Q: How can a small helical protein grip a patch of helices where alanine and glycine offer little to hold, and greasy side chains lie among charged ones? That is the problem posed by this site on adenosylcobinamide kinase from Eubacteriales.

The target sequence, possibly a single domain, is: MRVFISGGAKNGKSGYAQRLAVVLAQGGKHYYVATMIPTDEEDRERIRRHVADRAGMGFETIECGTDILSCFDRAEADGTFLLDSVTALLQNAMFPKEKGYALDWEAADKCAADLAEFANRVANAVIVSDYLYADGETYDPDTECYRACLAGIDRMLAAQCDTVIEFSVGQKIIHKGGLPE

The starting minibinder, 73 residues long, is: SKNDELFDFLESMSTDELKKALPILEPKFEKAKKALEAVKDSDDEDLKDRKKLRRWFLHIAAFWVKVILYLRQ

A model of the two together, with the target as the first chain:
Amino acid sequence: MRVFISGGAKNGKSGYAQRLAVVLAQGGKHYYVATMIPTDEEDRERIRRHVADRAGMGFETIECGTDILSCFDRAEADGTFLLDSVTALLQNAMFPKEKGYALDWEAADKCAADLAEFANRVANAVIVSDYLYADGETYDPDTECYRACLAGIDRMLAAQCDTVIEFSVGQKIIHKGGLPE
Amino acid sequence: SKNDELFDFLESMSTDELKKALPILEPKFEKAKKALEAVKDSDDEDLKDRKKLRRWFLHIAAFWVKVILYLRQ
């Protein structure tokens, strides 16, 4: 079963996604695919909190900030995957530190293709994305490009997944499919 | 919302129209990349912004055409 979860930050999405991945695993192997690449101490502290929050839940952590398909070198595709998050994965690909955070157009296309393949290969997954592209604000061209690419990837993953959930202000809305009993 | 409008417009096009559009958009995007690179050191910020905007639009249009075609498989 593949579940796509979207919503803004700080809305309980991450904790729900972790619990759902454990339920889908049914006592089998489950992987936390951590895509955030820390750039400062605030990011490192956030990572430490996320590690503490999932302690005792039985996740094997895979750090995979780029090239999402490489996670299969360390994981069995018939296991359960929690991908957290699509947002960070795309940001890392499109604004790579080694290029001075300059926009990399080709990286967006590859990231989308790799995510489509990831979603096709996994037996059970919870795929998490932050909903950043509908706030009504206008940003500089490079940021608007990122937001538009993220919107397209989110639509693609929602179509590939069996269940689609949106988190909004402490509520979850099931747009497609159902939950495991 | 503005991204949703562009995506919805492209999704209103037929599969055949989208397949014909993609080989037209990709060369135009490459040309727009080169046009921006040619003026990267210019003091004319308005010129650079126009070239960035054209590059951005062509990339996003081609990208979303690819996404829509994938979803229609």

A: In general, a binder has to match the shape of the nonpolar surface while leaving charges with water or a partner. Every structure and outcome here is computed, and none comes from a binding measurement. All substitutions are in the binder, and residues numbered above 100 belong to the target.

Q: Take the start as the current lead. What does I60Y do in helix 3?

A: The start has no reliably placed complex, so Ile60 has no partners to name. The design comes out behind in the prediction. Its placement is also uncertain, so contacts cannot explain the loss.

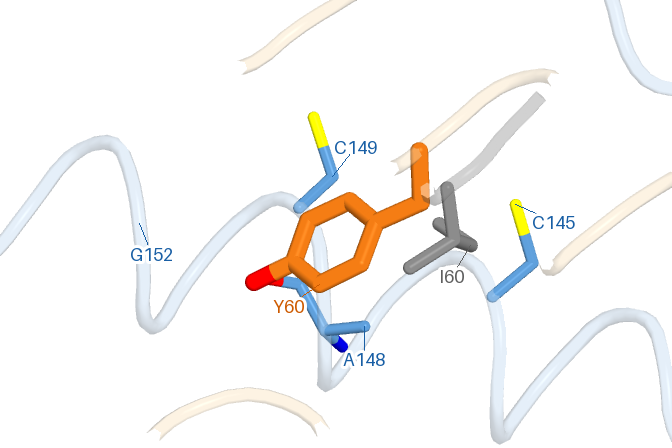
I60Y is shown with the old side chain in gray, the new one in orange, and target Cys145, Ala148, Cys149 and Gly152 in blue. Only one of the repeated predictions is pictured each time, with dashes for its possible hydrogen bonds; the text follows the consensus of the predictions, so the two can differ.

Q: What about R55K, on the same helix?

A: The contacts of Arg55 are likewise unknown. Predicted affinity is about the same, and the start remains the lead. Lys55 keeps the positive charge and finds no consistent partner on the target.

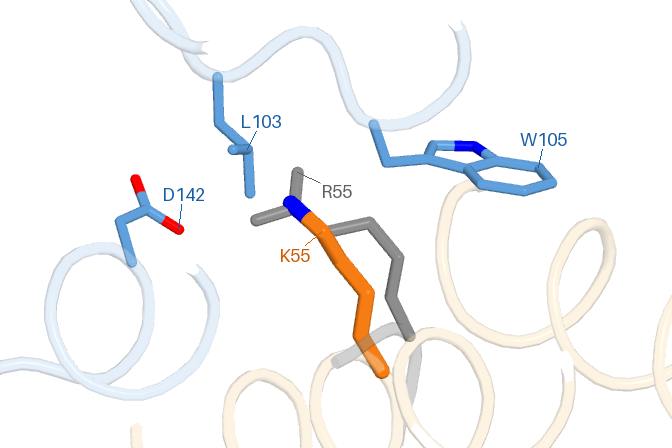
R55K is shown with target Leu103, Trp105 and Asp142.

Q: And H59R together with F63D?

A: His59 and Phe63 lie in helix 3, with no assignable contacts. Computed binding goes down. The docking stays unresolved, and the effects of the two new charges cannot be separated.

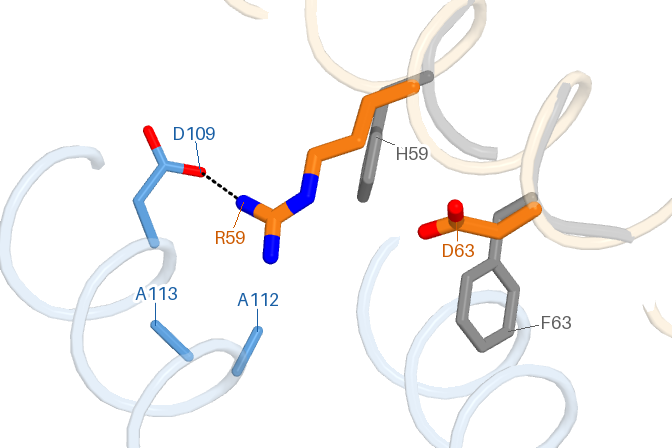
H59R and F63D appear with target Asp109, Ala112 and Ala113, the old binder overlaid on the new pose.

Q: How does I60R fare?

A: It replaces the same unplaced isoleucine, and the predicted effect is negative. No trustworthy arrangement emerges, though the tyrosine and arginine results both suggest that this position dislikes larger, more polar side chains.

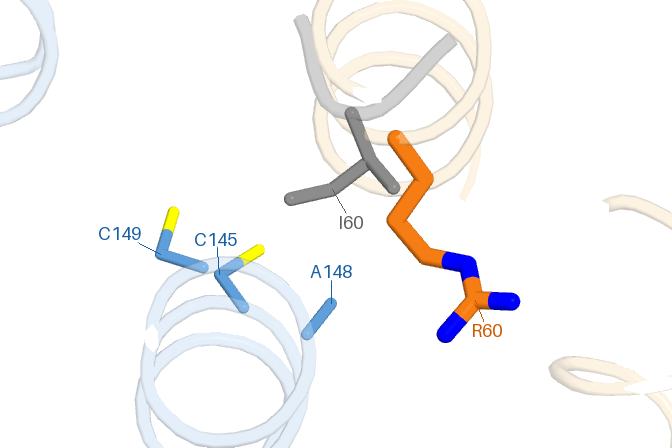
I60R is drawn with target Cys145, Ala148 and Cys149.

Q: What happens with K33R in helix 2?

A: Lys33 has no established partner, and the design is level with the current lead by the score. The swap conserves charge, leaves the docking uncertain and is not kept.

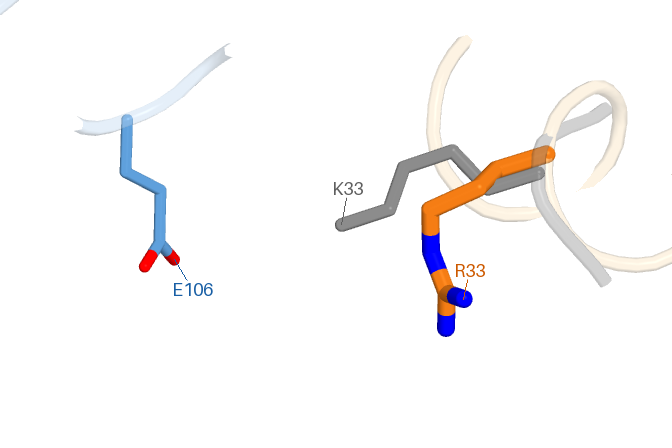
K33R is drawn with target Glu106.

Q: Back in helix 3, what does V67H do?

A: What Val67 touches in the start is unclear. Predicted affinity is lower with histidine. The ring is larger and more polar than valine, but there is no dependable complex to show why that matters.

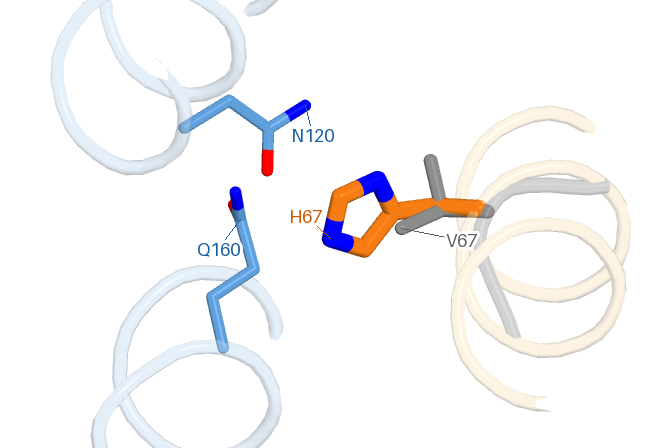
V67H appears with target Asn120 and Gln160, the old binder overlaid on the new pose.

Q: Suppose E11G in helix 1 is combined with F63H.

A: Neither Glu11 nor Phe63 can be located against the target. This design is inferior by the score, and its position remains unsettled. Glycine may loosen the helix, or histidine may be a poor substitute for a nonpolar ring.

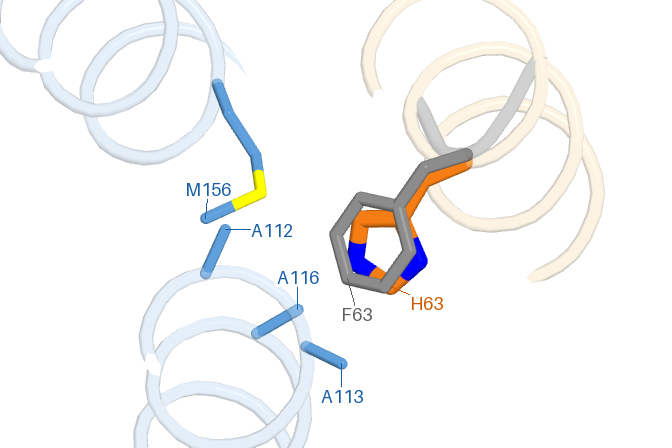
F63H appears with target Ala112, Ala113, Ala116 and Met156, the old binder overlaid on the new pose.

Q: What does W64F do in helix 3?

A: Trp64 has no defined contacts either. The design comes out far ahead in the prediction and becomes the current lead. The binder now takes a definite position, with Phe64 lying against target Ala148 and Gly152. Such small residues let a ring approach the helix backbone closely, and a plausible reading is that phenylalanine fits where the larger tryptophan cannot.

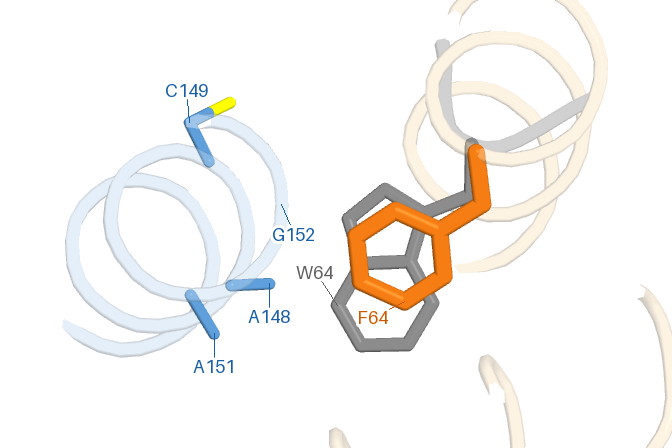
W64F is shown with target Ala148, Cys149, Ala151 and Gly152.

Q: With Phe64 in place, what about K66N plus V67Y?

A: Lys66 forms a salt bridge with target Asp109, and Val67 rests on target Met156. Computed binding goes down sharply, and the complex loses its defined arrangement. Removing the charge pair, crowding the interface with tyrosine, or both could be responsible.

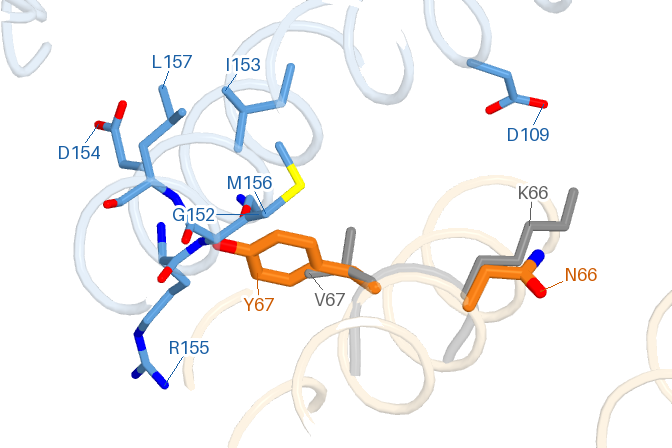
K66N and V67Y are overlaid on the earlier design's pose, with target residues including Asp109, Gly152 and Met156.

Q: And F64K?

A: Phe64 covers target Ala148 and Gly152. With lysine, predicted affinity is far lower, and the binder can no longer be placed reliably. That patch offers a charge no partner, so the position seems to need a nonpolar side chain as well as one smaller than tryptophan.

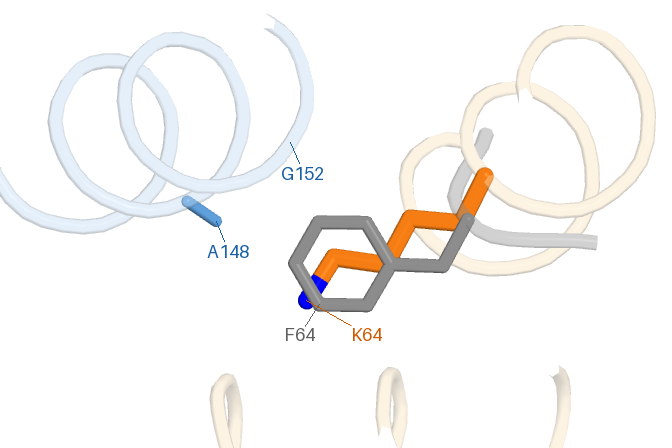
F64K is shown with target Ala148 and Gly152.

Q: What does S1W do at the binder's N terminus?

A: Ser1 sits in a loop with no lasting hold on the target. The predicted effect is negative. Trp1 finds no partner either, and binder Phe63 gains contact with target Ala108, so the contacts do not account for the decline.

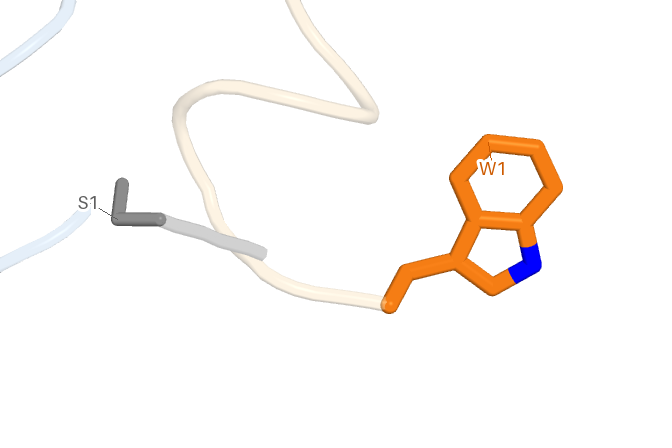
S1W is shown with the old binder overlaid on the new pose and no target residue near enough to draw.

Q: How does V67S compare with the current lead?

A: Val67 leans on target Met156, and the design that replaces it comes out behind in the prediction. Ser67 only grazes that methionine. Binder Phe7 now reaches target Gly152 and binder Leu71 reaches target Gln160, but these gains apparently fail to offset the lost nonpolar packing.

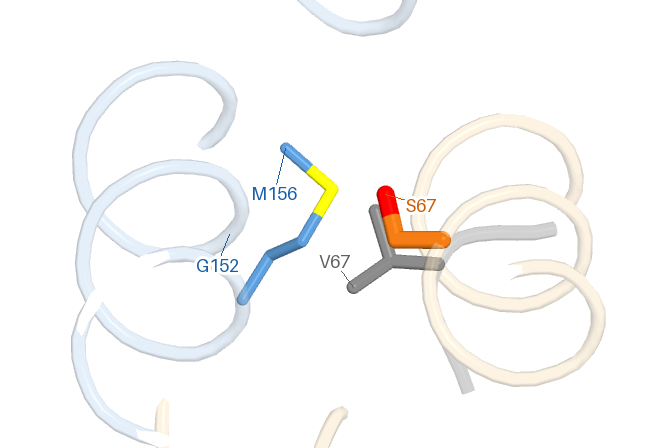
V67S is drawn with target Gly152 and Met156.

Q: What about W56V, earlier in helix 3?

A: Trp56 touches target Leu103, Trp105, Pro141 and Cys145. Computed binding goes up, and W56V joins W64F in the current lead. Val56 keeps all those partners except Leu103. Elsewhere, binder Phe7 meets target Gly152 and binder Phe63 meets target Ala108, while binder Ile60 leaves target Cys145. The smaller side chain may let the helices settle more comfortably against the site.

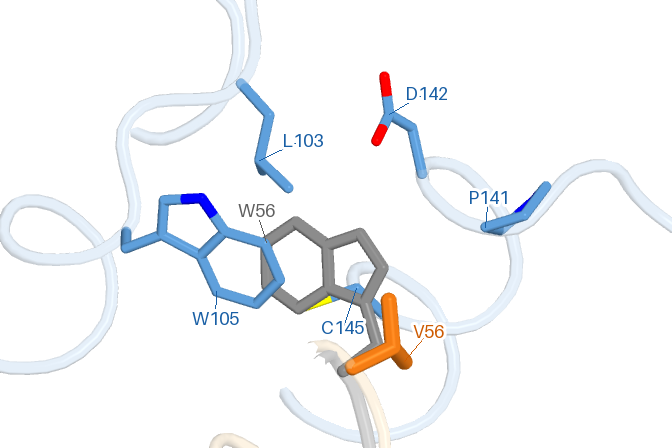
W56V is shown with target Leu103, Trp105, Pro141, Asp142 and Cys145.

Q: What follows from pairing H59V with V67M?

A: His59 lies against target Trp105, and Val67 against target Met156. The design is far inferior by the score. Val59 still touches Trp105, and Met67 spreads over target Gly152, Ile153 and Met156, while binder Arg55 loses Trp105. Methionine may be too long, or histidine's polar ring may be missed, but neither substitution is isolated. Touching more residues does not guarantee a better fit.

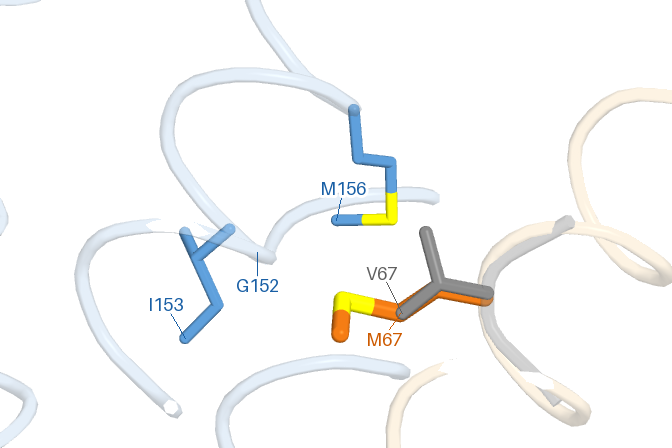
V67M is drawn with target Gly152, Ile153 and Met156.

Q: And I60M?

A: Ile60 sits on target Ala148. Predicted affinity is lower with methionine, although that contact survives. Binder His59 gains a hydrogen bond to the backbone of target Trp105, binder Tyr70 gains one to target Asn120, and binder Phe63 picks up target Gly152 as binder Phe7 loses it. These shifts give no clear explanation, but the tyrosine, arginine and methionine results all fit a preference for a compact, branched side chain.

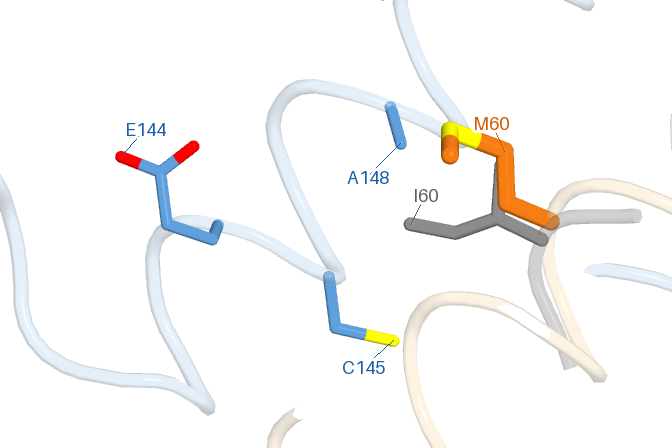
I60M is shown with target Glu144, Cys145 and Ala148.

Q: What does L71A do, near the end of helix 3?

A: Leu71 contacts target Met156, Ala159 and Gln160. The predicted effect is strongly positive, so L71A is added to the current lead. Ala71 touches only Met156. Binder Ile60 regains target Cys145 and binder Val67 reaches target Gly152, while binder Asn3 and Leu53 lose target Ala148 and Pro141, respectively. Leucine may prop this end of the helix away, whereas alanine, a good helix former, could let the middle sit closer.

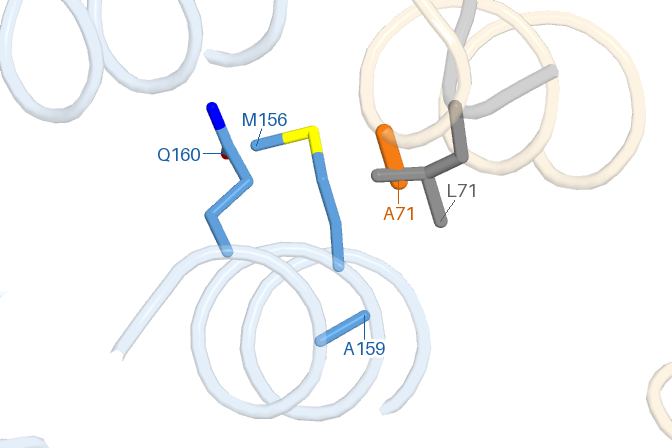
L71A is drawn with target Met156, Ala159 and Gln160.

Q: How about F7T in helix 1?

A: Phe7 lies across target Gly152 and Arg155. Computed binding goes down. Thr7 retains only Arg155, while binder Phe29 loses target Trp105 and binder Ile60 loses target Cys145. Threonine is probably too short to cover the glycine, and the ring may also help steady the whole bundle on the target.

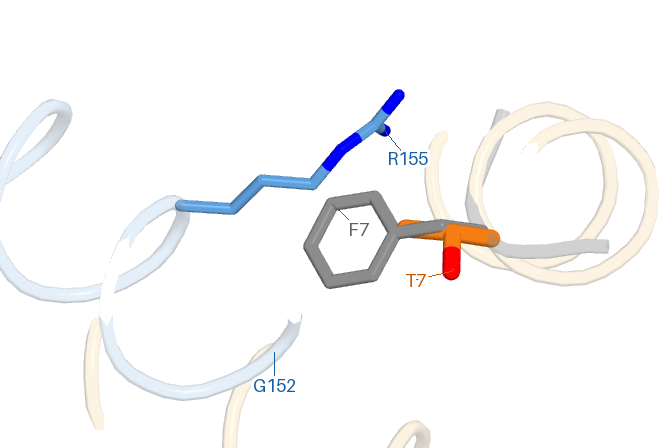
F7T is shown with target Gly152 and Arg155.

Q: What happens when K33G and R55A are made together?

A: Lys33 only brushes target Trp105, while Arg55 rests on that ring and forms a salt bridge with target Asp142. The design comes out ahead in the prediction, and both substitutions are kept. Gly33 has no regular partner, and Ala55 still touches Trp105. Binder Lys52 takes over the bridge to Asp142, binder Leu53 returns to target Pro141, and binder Val56 picks up packing against Trp105. Trimming the arginine may make room for its neighbors, but the credit cannot be assigned to either substitution alone.

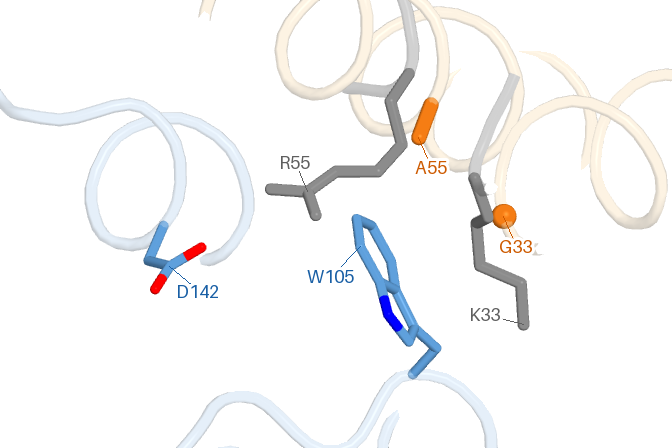
K33G and R55A are drawn with target Trp105 and Asp142.

Q: Which design ranks highest overall?

A: It is the one carrying K33G, R55A, W56V, F64 from W64F, and L71A. Its predicted affinity is far higher than that of the start, and its interface is modelled with confidence.

Its sequence is: SKNDELFDFLESMSTDELKKALPILEPKFEKAGKALEAVKDSDDEDLKDRKKLRAVFLHIAAFFVKVILYARQ

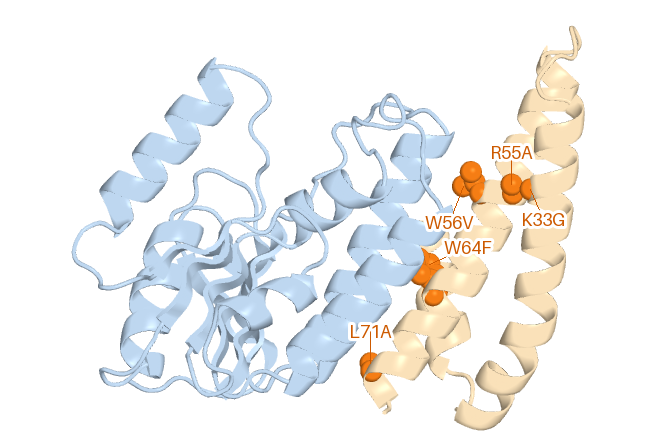
The whole final complex is shown with the target in pale blue, the binder in pale orange and the side chains that differ from the start as orange spheres.

Q: So what does this target want from a binder?

A: The predictions favor a largely nonpolar face on helix 3, with each side chain sized to its spot. At the center, binder Phe64 covers target Ala148 and Gly152, and binder Phe63 lies among target Ala108, Asp109, Ala112, Cys149 and Ile153. Compact, branched residues flank them, with Val56 on target Trp105, Pro141 and Cys145, Ile60 on target Cys145 and Ala148, and Val67 on target Gly152 and Met156. Alanine is preferred to leucine at binder position 71, and phenylalanine to threonine at position 7. Binder Phe29, Ala55 and His59 gather around target Trp105, while binder Tyr70 spans target Ala112, Ala113, Ala116 and Met156.

Charge pairs border this face in the model: binder Asp4 and Asp8 with target Arg155, binder Lys52 with target Asp142, and binder Lys66 with target Asp109. Binder His59 also hydrogen bonds to Asp109 and the Trp105 backbone. None of these polar residues is substituted alone, so their individual worth is uncertain.

The predictions disfavor tryptophan at binder positions 56 and 64, positive charge at 60 or 64, longer side chains at 60, and polar ones at 67. Broadly, they favor trimming excess bulk while keeping the nonpolar surface covered.